# Substitutions in a minibinder against Enterococcus propanediol dehydratase

The target was propanediol dehydratase from Enterococcus, possibly a single domain of it.

Target sequence: MVVSDFSIRPQIFIYVTDEKLTATIEYLLYGIEEEGIPYQIVAVSAQEAVAAAYEAAKTSSLSTGVGCDGQKVVLHYKNLAPNQPYLVIDRYQTVSKKQLKAFGSNCARLVKRIPFKDLEENE

Starting binder sequence: QEDLTLTINLAKGPDFVAAMRVVFGPLPPELVDHLKRLREEAAKKPGGTLTISRSKDGRTFRGTLKLPDKTETFEFTAPPQ

Computed backbone of the complex, before any changes:
């Protein structure tokens, strides 16, 4: 008998505090997809993005979580202090689609341990 | 007023110049030079955070560096087009 546990899949978890927020991070998701890292989106009852990101990181077999509450998008890791995430973009909805996609790519690149995408090279 | 803020945990951070360019787009050269010096300083001491905020017109960047032993603030404004 084979028992599958989705927590052992190599995937990033993305927690949104309202299911309608998924549309606001669509281009971030395209960036992760472009880098070939699986992800799963879950709507959660967390109070805000940092807490959501930490819970997502704890659920992820890659120890990597993203949280989104409509104002902030947060990248977190399981082994960081819960209130000290790796990256926080406050007012992320002001970021262009291209930039949000590059940020999503960089979330995946951290998981792959390869250099960040540098938009300077696209001059 | 500010339209966008990025906060970076320096204990586990990658090259945060690239992280800032992804979020903010082109950066003033003086800010890039300052960030490179901060990267060297942060490498000597574990921990801390760097917070960078951009003004609504996109020209002014304010930063706060919080290390275990100090807090430093700085500001750079891009030249007009």
């Amino acid at each position: 008998m084979v028992v599958s546990d989705f927590s052992i899949r190599p995937q990033i978890f993305i927690y949104v505090t309202d299911e309608k927020l998924t549309a606001t991070i669509e281009y971030l998701l395209y960036g992760i997809e472009e880098e070939g890292i699986p992800y799963q989106i879950v709507a959660v009852s967390a109070q805000e993005a940092v807490a959501a990101a930490y819970e997502a990181a704890k659920t992820s077999s890659l120890s990597t979580g993203v949280g989104c509450d409509g104002q902030k998008v947060v990248l977190h890791y399981k082994n960081l202090a819960p209130n000290q995430p790796y990256l926080v973009i406050d007012r992320y909805q002001t970021v262009s689609k291209k930039q949000l996609k590059a940020f999503g790519s960089n979330c995946a690149r951290l998981v792959k341990r390869i250099p960040f995408k540098d938009l300077e090279e696209n001059e | 007023q500010e339209d966008l803020t990025l906060t970076i945990n320096l204990a586990k951070g990658p090259d945060f110049v690239a992280a800032m360019r992804v979020v903010f787009g082109p950066l003033p050269p003086e800010l890039v030079d300052h960030l490179k010096r901060l990267r060297e300083e942060a490498a000597k001491k574990p921990g801390g955070t760097l917070t960078i905020s951009r003004s609504k017109d996109g020209r002014t960047f304010r930063g706060t560096l919080k290390l275990p032993d100090k807090t430093e603030t700085f500001e750079f404004t891009a030249p007009p087009q």

All structures and effects were computed rather than measured, with each effect reflecting how a structure prediction model scored the interface.

## 1. P14M and A18W

Both substitutions lay in the binder's first helix, where P14 rested against target Y86 and F116, and A18 grazed target F116 and K117. The result was a predicted loss, and the starting design was retained. M14 contacted target Y86 and L87 but not F116, while W18 reached target N106. The extra bulk may have fitted poorly near F116, although neither substitution was tested alone.

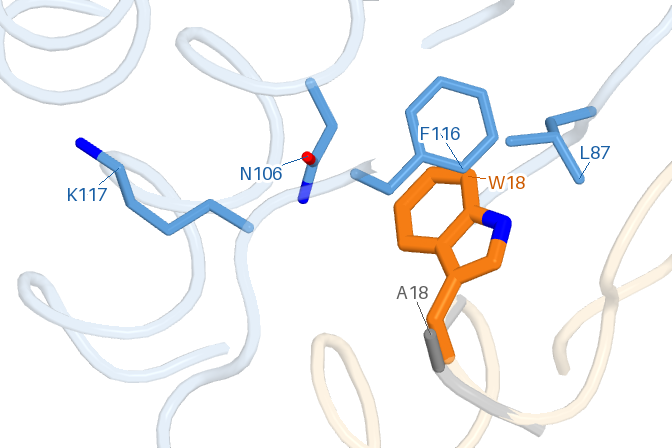
A18W is shown near target L87, N106, F116 and K117, with the old side chain in gray, the new one in orange and target residues in blue. Dashes in these pictures mark polar contacts in a single prediction; a bond that most other predictions lack is treated as absent in the text.

## 2. V22I

V22I added a methyl group to a first-helix valine that sat against target A102 and F103. The modelled interaction became much weaker, and valine was kept. I22 lay against target N106 instead, and binder R21 lost its salt bridge to target D118. This suggested a closely fitted site where even a small enlargement could displace the helix.

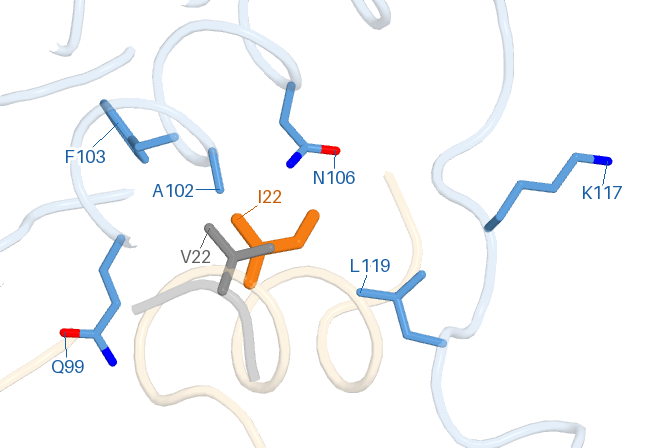
V22I is shown among target Q99, A102, F103, N106 and L119.

## 3. E2R

E2R reversed a charge in the binder's N-terminal loop, where the glutamate had only brushed target R91. The substitution was predicted to boost binding, and this candidate became the best design so far. R2 formed a salt bridge with target D90, lay against target Q71 and R91, and made a backbone hydrogen bond to R91. Pairing with the acidic D90 probably helped outweigh both the nearby positive charge of target K72 and the loss of a backbone hydrogen bond from binder D3 to target T94.

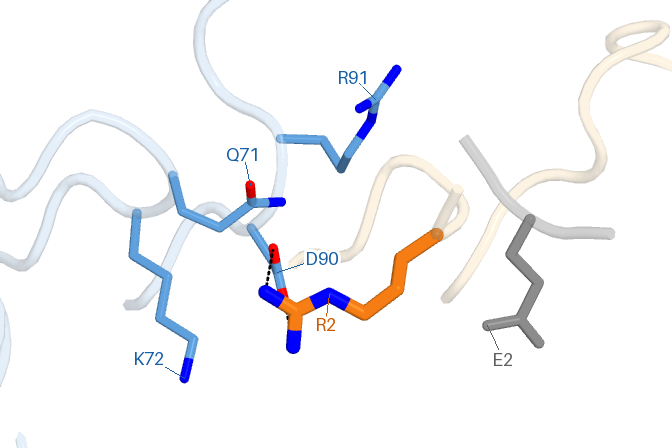
E2R is shown beside target Q71, K72, D90 and R91, with the old binder laid onto the new pose.

## 4. T51V

T51V replaced a hydroxyl with a methyl group on the binder's second strand, at a position without persistent target contact. It was predicted to be neutral and was not adopted. V51 also stayed off the interface, and new packing between binder T7 and target V88 brought no evident advantage.

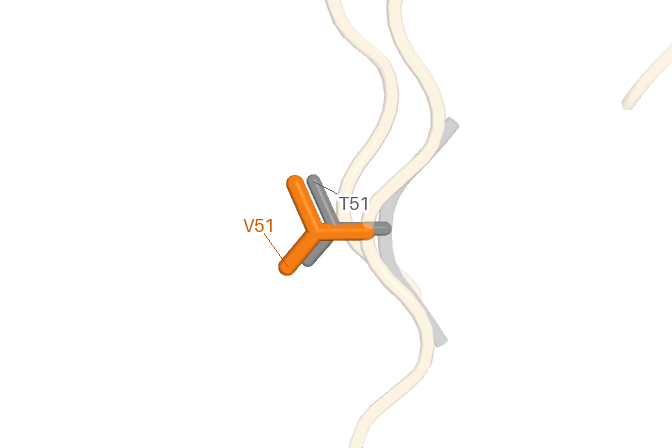
T51V is shown with no target residue close enough to be drawn.

## 5. K12L, A19I and P26S

Binder loop residue K12 had touched target L80 and Y86, first-helix A19 had touched target F116, and loop residue P26 had no regular partner. Substituting all three left predicted binding essentially unchanged, so the candidate was set aside. L12 met target Y86, L87, L110 and F116, and I19 met L87 and F116, while binder P14 lost contact with Y86. The broader hydrophobic contact gave no net benefit, and opposing effects could not be excluded.

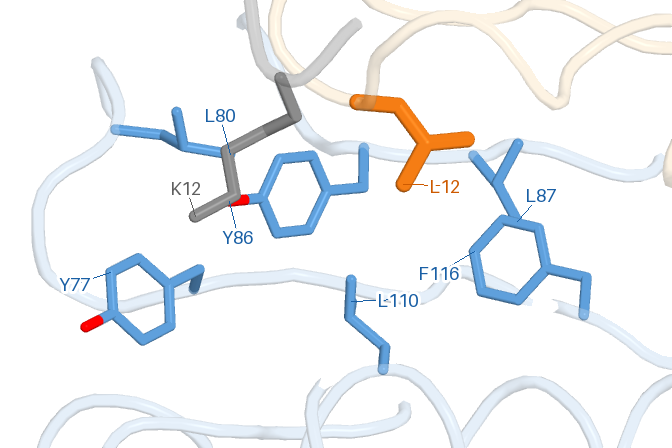
K12L is shown with target Y77, L80, Y86, L87, L110 and F116.

## 6. N9E and P14D

This candidate introduced two acidic residues. On the binder's first strand, N9 had hydrogen-bonded to the backbone of target Q84, paired backbones with target Y86 and packed against it. First-helix P14 had also touched Y86. A large predicted loss followed, and the pair was rejected. The binder could not be placed reliably, so no new contacts could be assigned. Burying charge beside the aromatic Y86, or losing the asparagine's hydrogen-bond donor, may have been responsible.

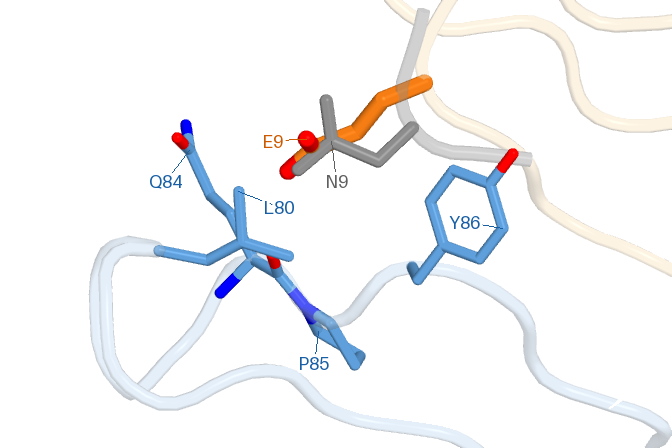
N9E is shown near target L80, Q84, P85 and Y86, with the variant laid onto the earlier design's pose.

## 7. P26S

P26S alone replaced a binder loop proline that made no lasting target contact. The modelled interaction was about as strong as before, and proline was retained. S26 skimmed target N122, and binder R21 lost its salt bridge to target E120, which suggested that this bridge was dispensable.

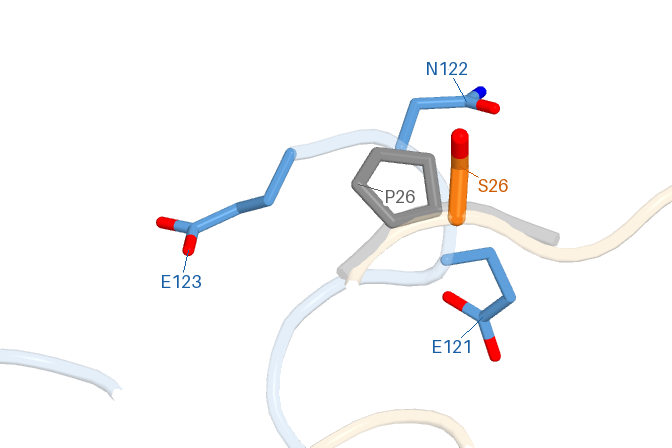
P26S is shown near target E121, N122 and E123.

## 8. R2E and L4A

In the binder's N-terminal loop, R2E removed the arginine that engaged target Q71, D90 and R91, and L4A shortened the leucine resting on target V95. The candidate was far inferior by the score and was discarded. E2 made only glancing contact with R91, while A4 gained a backbone hydrogen bond to target T94 but no longer packed against V95. Losing the salt bridge and the hydrophobic contact probably both mattered, although the leucine's share was not isolated.

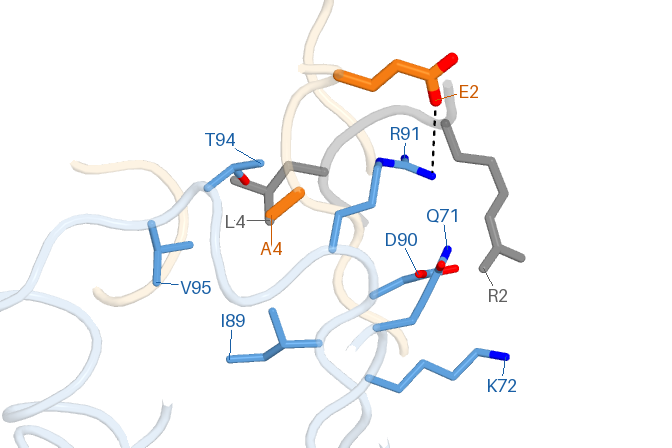
R2E and L4A are shown with target Q71, D90, R91, T94 and V95.

## 9. K12L and V23T

Binder K12 had lain against target L80 and Y86, while first-helix V23 had touched target I89 and made a backbone hydrogen bond to target Q99. Together the substitutions gave a predicted gain, and both were carried forward. L12 settled against target Y86, L87 and F116, a hydrophobic patch suited to leucine, and the similarly shaped T23 preserved the valine's contacts.

Binder D15 gained packing and a hydrogen bond to the backbone of target F116, and binder V22 gained a backbone hydrogen bond to Q99, although binder P14 left Y86. The helix may have seated better, but K12L had also appeared in the neutral candidate 5, so neither substitution could be credited alone.

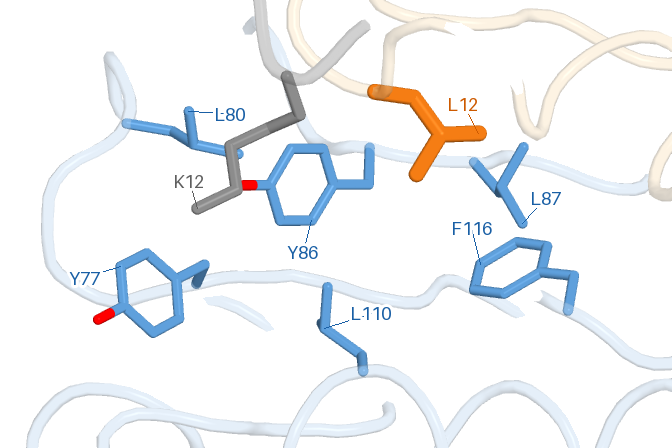
K12L is shown among target Y77, L80, Y86, L87, L110 and F116.

## 10. T7L and T23Y

Two binder threonines were enlarged: first-strand T7, which paired backbones with target V88, and T23, which contacted target I89 and Q99. The pair was predicted to diminish binding sharply and was dropped. L7 kept the pairing and added packing on V88. Y23 touched target I89 and V95 and hydrogen-bonded to the backbone of target D90, but lost the Q99 bond. Binder R2 also lost its contact with target Q71 and its hydrogen bond to target R91, whose like charge now lay close. The tyrosine ring may have crowded this region, though L7 could have contributed.

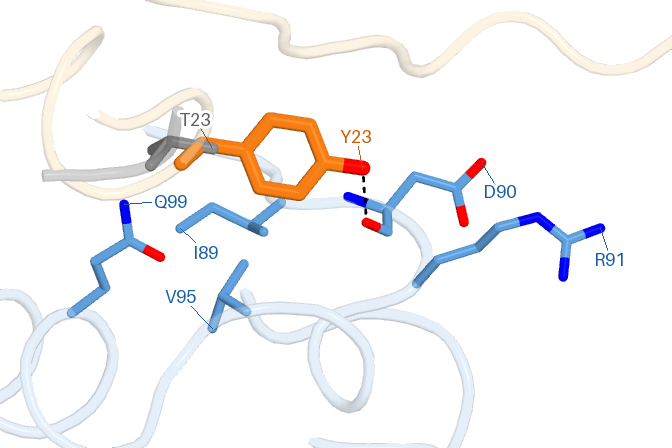
T23Y is shown with target I89, D90, R91, V95 and Q99.

## 11. N9Y and L12M

Binder N9 had hydrogen-bonded to the backbones of target Q84 and Y86, and L12 had covered target Y86, L87 and F116. With both replaced, the modelled interaction weakened greatly, and neither substitution was kept. Y9 packed along target Q84, P85 and Y86 and retained the backbone pairing, but lost the Q84 hydrogen bond. M12 contacted target Y77, L80 and Y86. The new packing apparently could not replace that bond and the contacts with L87 and F116.

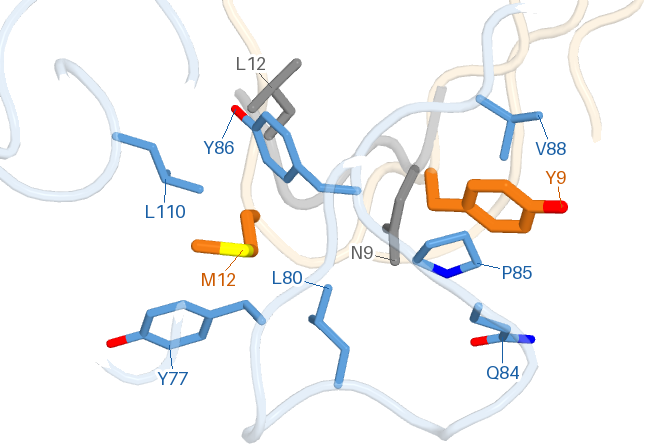
N9Y and L12M are shown with target Y77, L80, Q84, P85 and Y86.

## 12. R2F and A18P

Binder R2 had engaged target Q71, D90 and R91, and first-helix A18 had rested on target D118. The substitutions were predicted to be deleterious and were not retained. F2 found no stable partner, although binder D3 gained a backbone hydrogen bond to R91. P18 still touched D118, but binder V22 and T23 lost their bonds to target Q99, and binder R21 lost its bridge to target E120. Both the missing positive charge and distortion of the helix by proline were plausible causes.

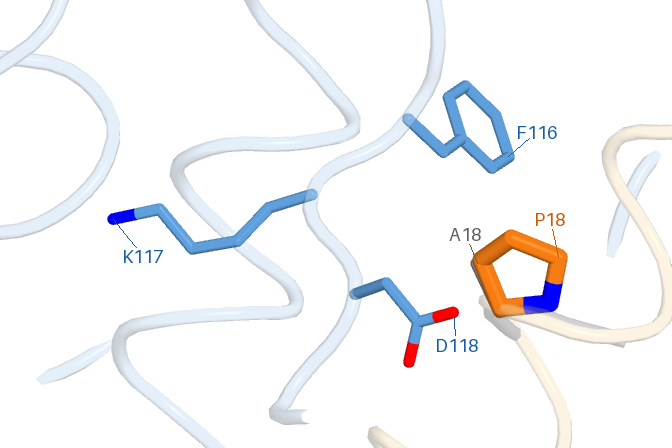
A18P is shown beside target F116, K117 and D118.

## 13. P26S

P26S recurred in the binder now carrying L12 and T23, where the proline still lacked a steady partner. The candidate was level with the best design so far by the score and was not adopted. S26 likewise stayed free of the target, and binder R2 lost contact with target Q71 at little apparent cost.

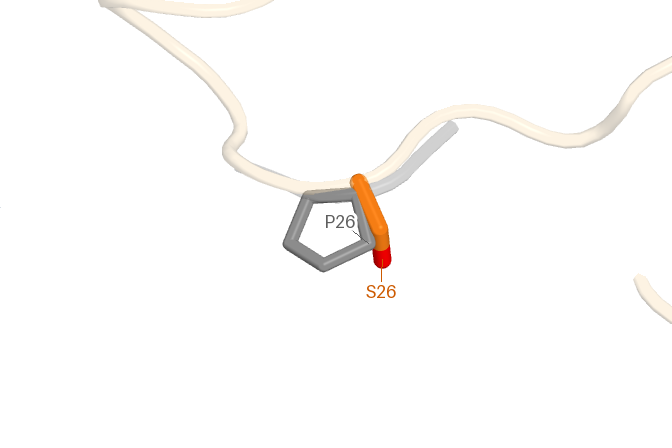
P26S is shown with no target residue near enough to be drawn.

## 14. R2L and T23D

R2L removed the binder's salt-bridge partner for target D90, and T23D put a charge at the position touching target I89 and Q99. The predicted loss was large, and the candidate was rejected. No dependable bound arrangement emerged. A carboxylate beside the hydrophobic I89 would be costly to desolvate, which may have compounded the loss of the arginine.

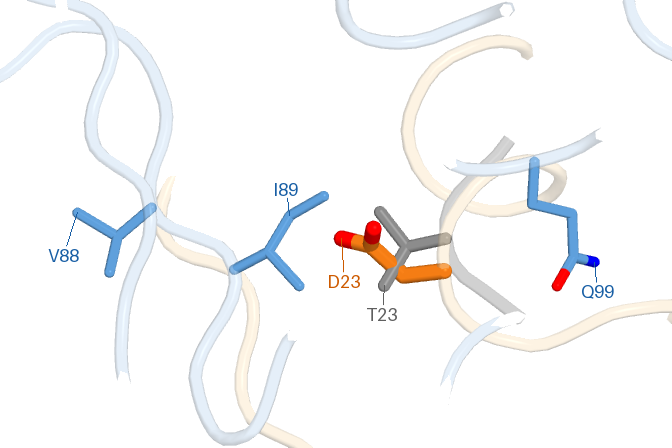
T23D is shown near target V88, I89 and Q99.

## 15. P26S, E30R and R39E

P26S was combined with two charge reversals in the binder's second helix, and none of the original residues had consistently touched the target. The combination was predicted to be strongly deleterious and was discarded. The new residues also stayed off the interface, yet binder R2 lost its contact with target Q71 and its backbone hydrogen bond to target R91. Since P26S alone had been neutral, an indirect effect of the reversals seemed likely, but the contacts did not explain its size.

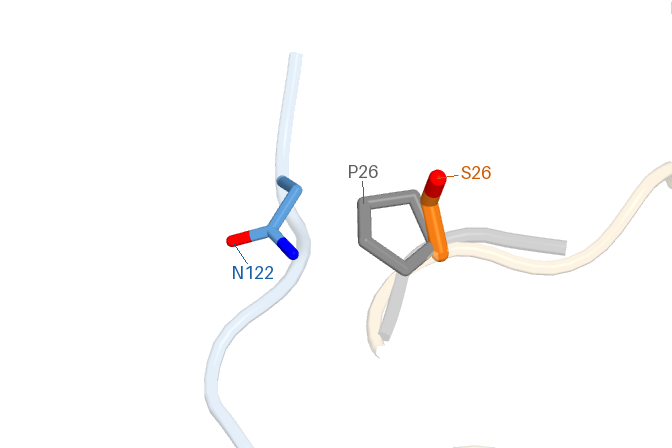
P26S is shown near target N122.

## 16. P26S, L38I and T51V

These substitutions lay in a binder loop, the second helix and the second strand, respectively, all at positions without sustained target contact. The modelled interaction became stronger, making this the best design so far. None of the new residues engaged the target, although binder T7 gained packing on target V88, as in candidate 4. P26S and T51V had each been neutral earlier, so L38I or the combination may have adjusted the binder's internal packing. The contacts alone did not account for the gain.

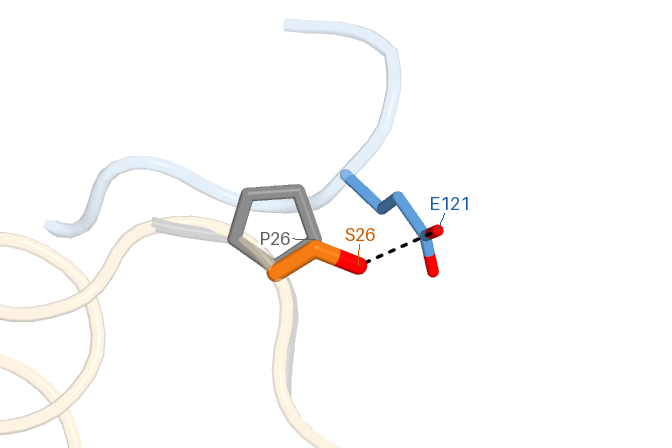
P26S is shown near target E121.

## 17. S26P

S26P restored the binder's loop proline in place of a serine with no regular target partner. Predicted binding hardly moved, and serine was kept. P26 made no steady contact either, which implied that the preceding gain did not require serine.

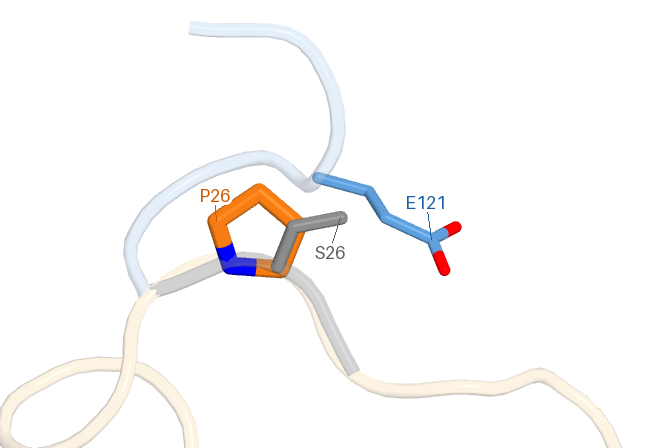
S26P is shown near target E121.

## 18. L4F and S26T

L4F enlarged the binder residue resting on target V95, and S26T altered the loop position that lacked a partner. This candidate was markedly inferior by the score and was dropped. F4 touched target R91 as well as V95, while T26 remained unengaged. Backbone hydrogen bonds from binder R2 to target R91 and from binder V22 to target Q99 disappeared. Given the earlier tolerance at position 26, crowding by the phenyl ring was the likelier cause.

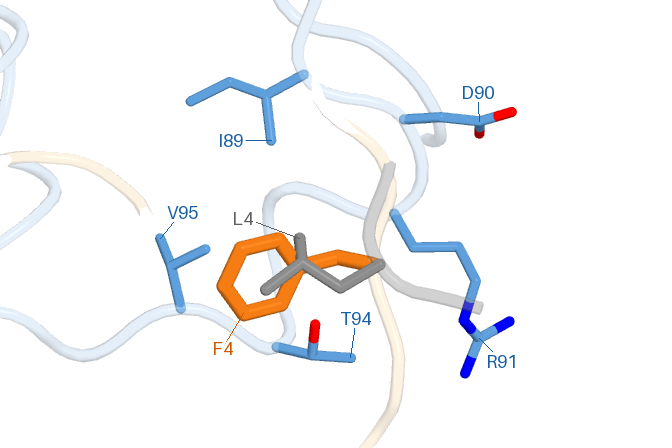
L4F is shown with target I89, D90, R91, T94 and V95.

## 19. R2K, E30K and K56A

In the best design so far, the only steady contact of binder R2 was its backbone hydrogen bond to target R91, while second-helix E30 and loop residue K56 had none. The three substitutions were predicted to be neutral together and were not adopted. K2 kept that bond, packed against R91 and formed a salt bridge with target D90, whereas K30 and A56 stayed off the interface. Lysine thus appeared able to stand in for arginine.

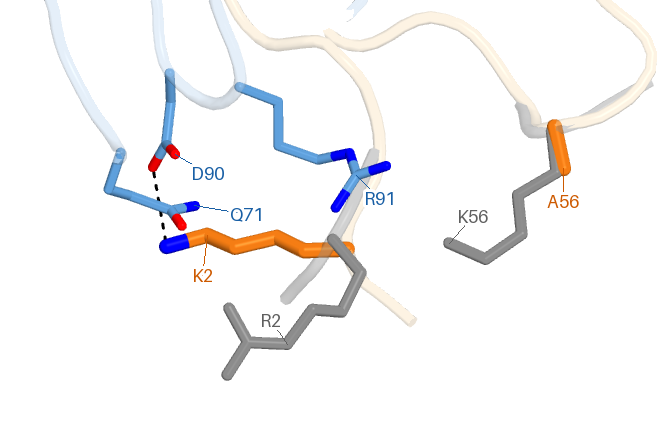
R2K and K56A are shown with target Q71, D90 and R91.

## Final design and preferences of the target

Candidate 16 was the best overall. It carried E2R, K12L, V23T, P26S, L38I and T51V, had a confidently predicted interface, and was far superior to the starting design by the score.

Final binder sequence: QRDLTLTINLALGPDFVAAMRVTFGSLPPELVDHLKRIREEAAKKPGGTLVISRSKDGRTFRGTLKLPDKTETFEFTAPPQ

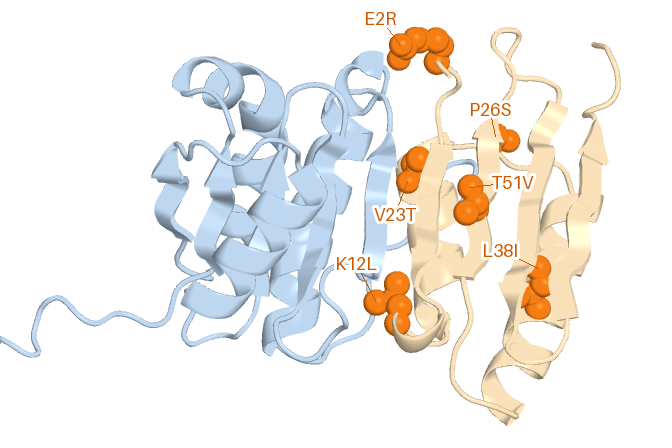
The final complex is shown with the target in pale blue, the binder in pale orange and the side chains that differ from the start as orange spheres.

The predictions favored a binder strand whose T5, T7 and N9 paired backbones with target D90, V88 and Y86, with binder I8 against target L87 and the asparagine at position 9 bonding to the backbone of target Q84. Around this strand they favored a positive side chain at binder position 2 near target D90, leucine at 4 against target V95, and leucine at 12 on target Y86, L87 and F116.

In the binder's first helix, the favored residues included D15 at target F116, alanines at 18 and 19, and R21 paired with target D118. Valine suited position 22, against target A102, F103 and L119, and a small uncharged residue such as threonine suited position 23, against target I89.

The predictions disfavored isoleucine at binder position 22 and glutamate at 2. On the less direct evidence of combined substitutions, they also disfavored hydrophobic residues at 2, alanine at 4, aromatic residues at 4, 9, 18 and 23, acidic residues at 9, 14 and 23, proline at 18, and the paired charge reversals at 30 and 39.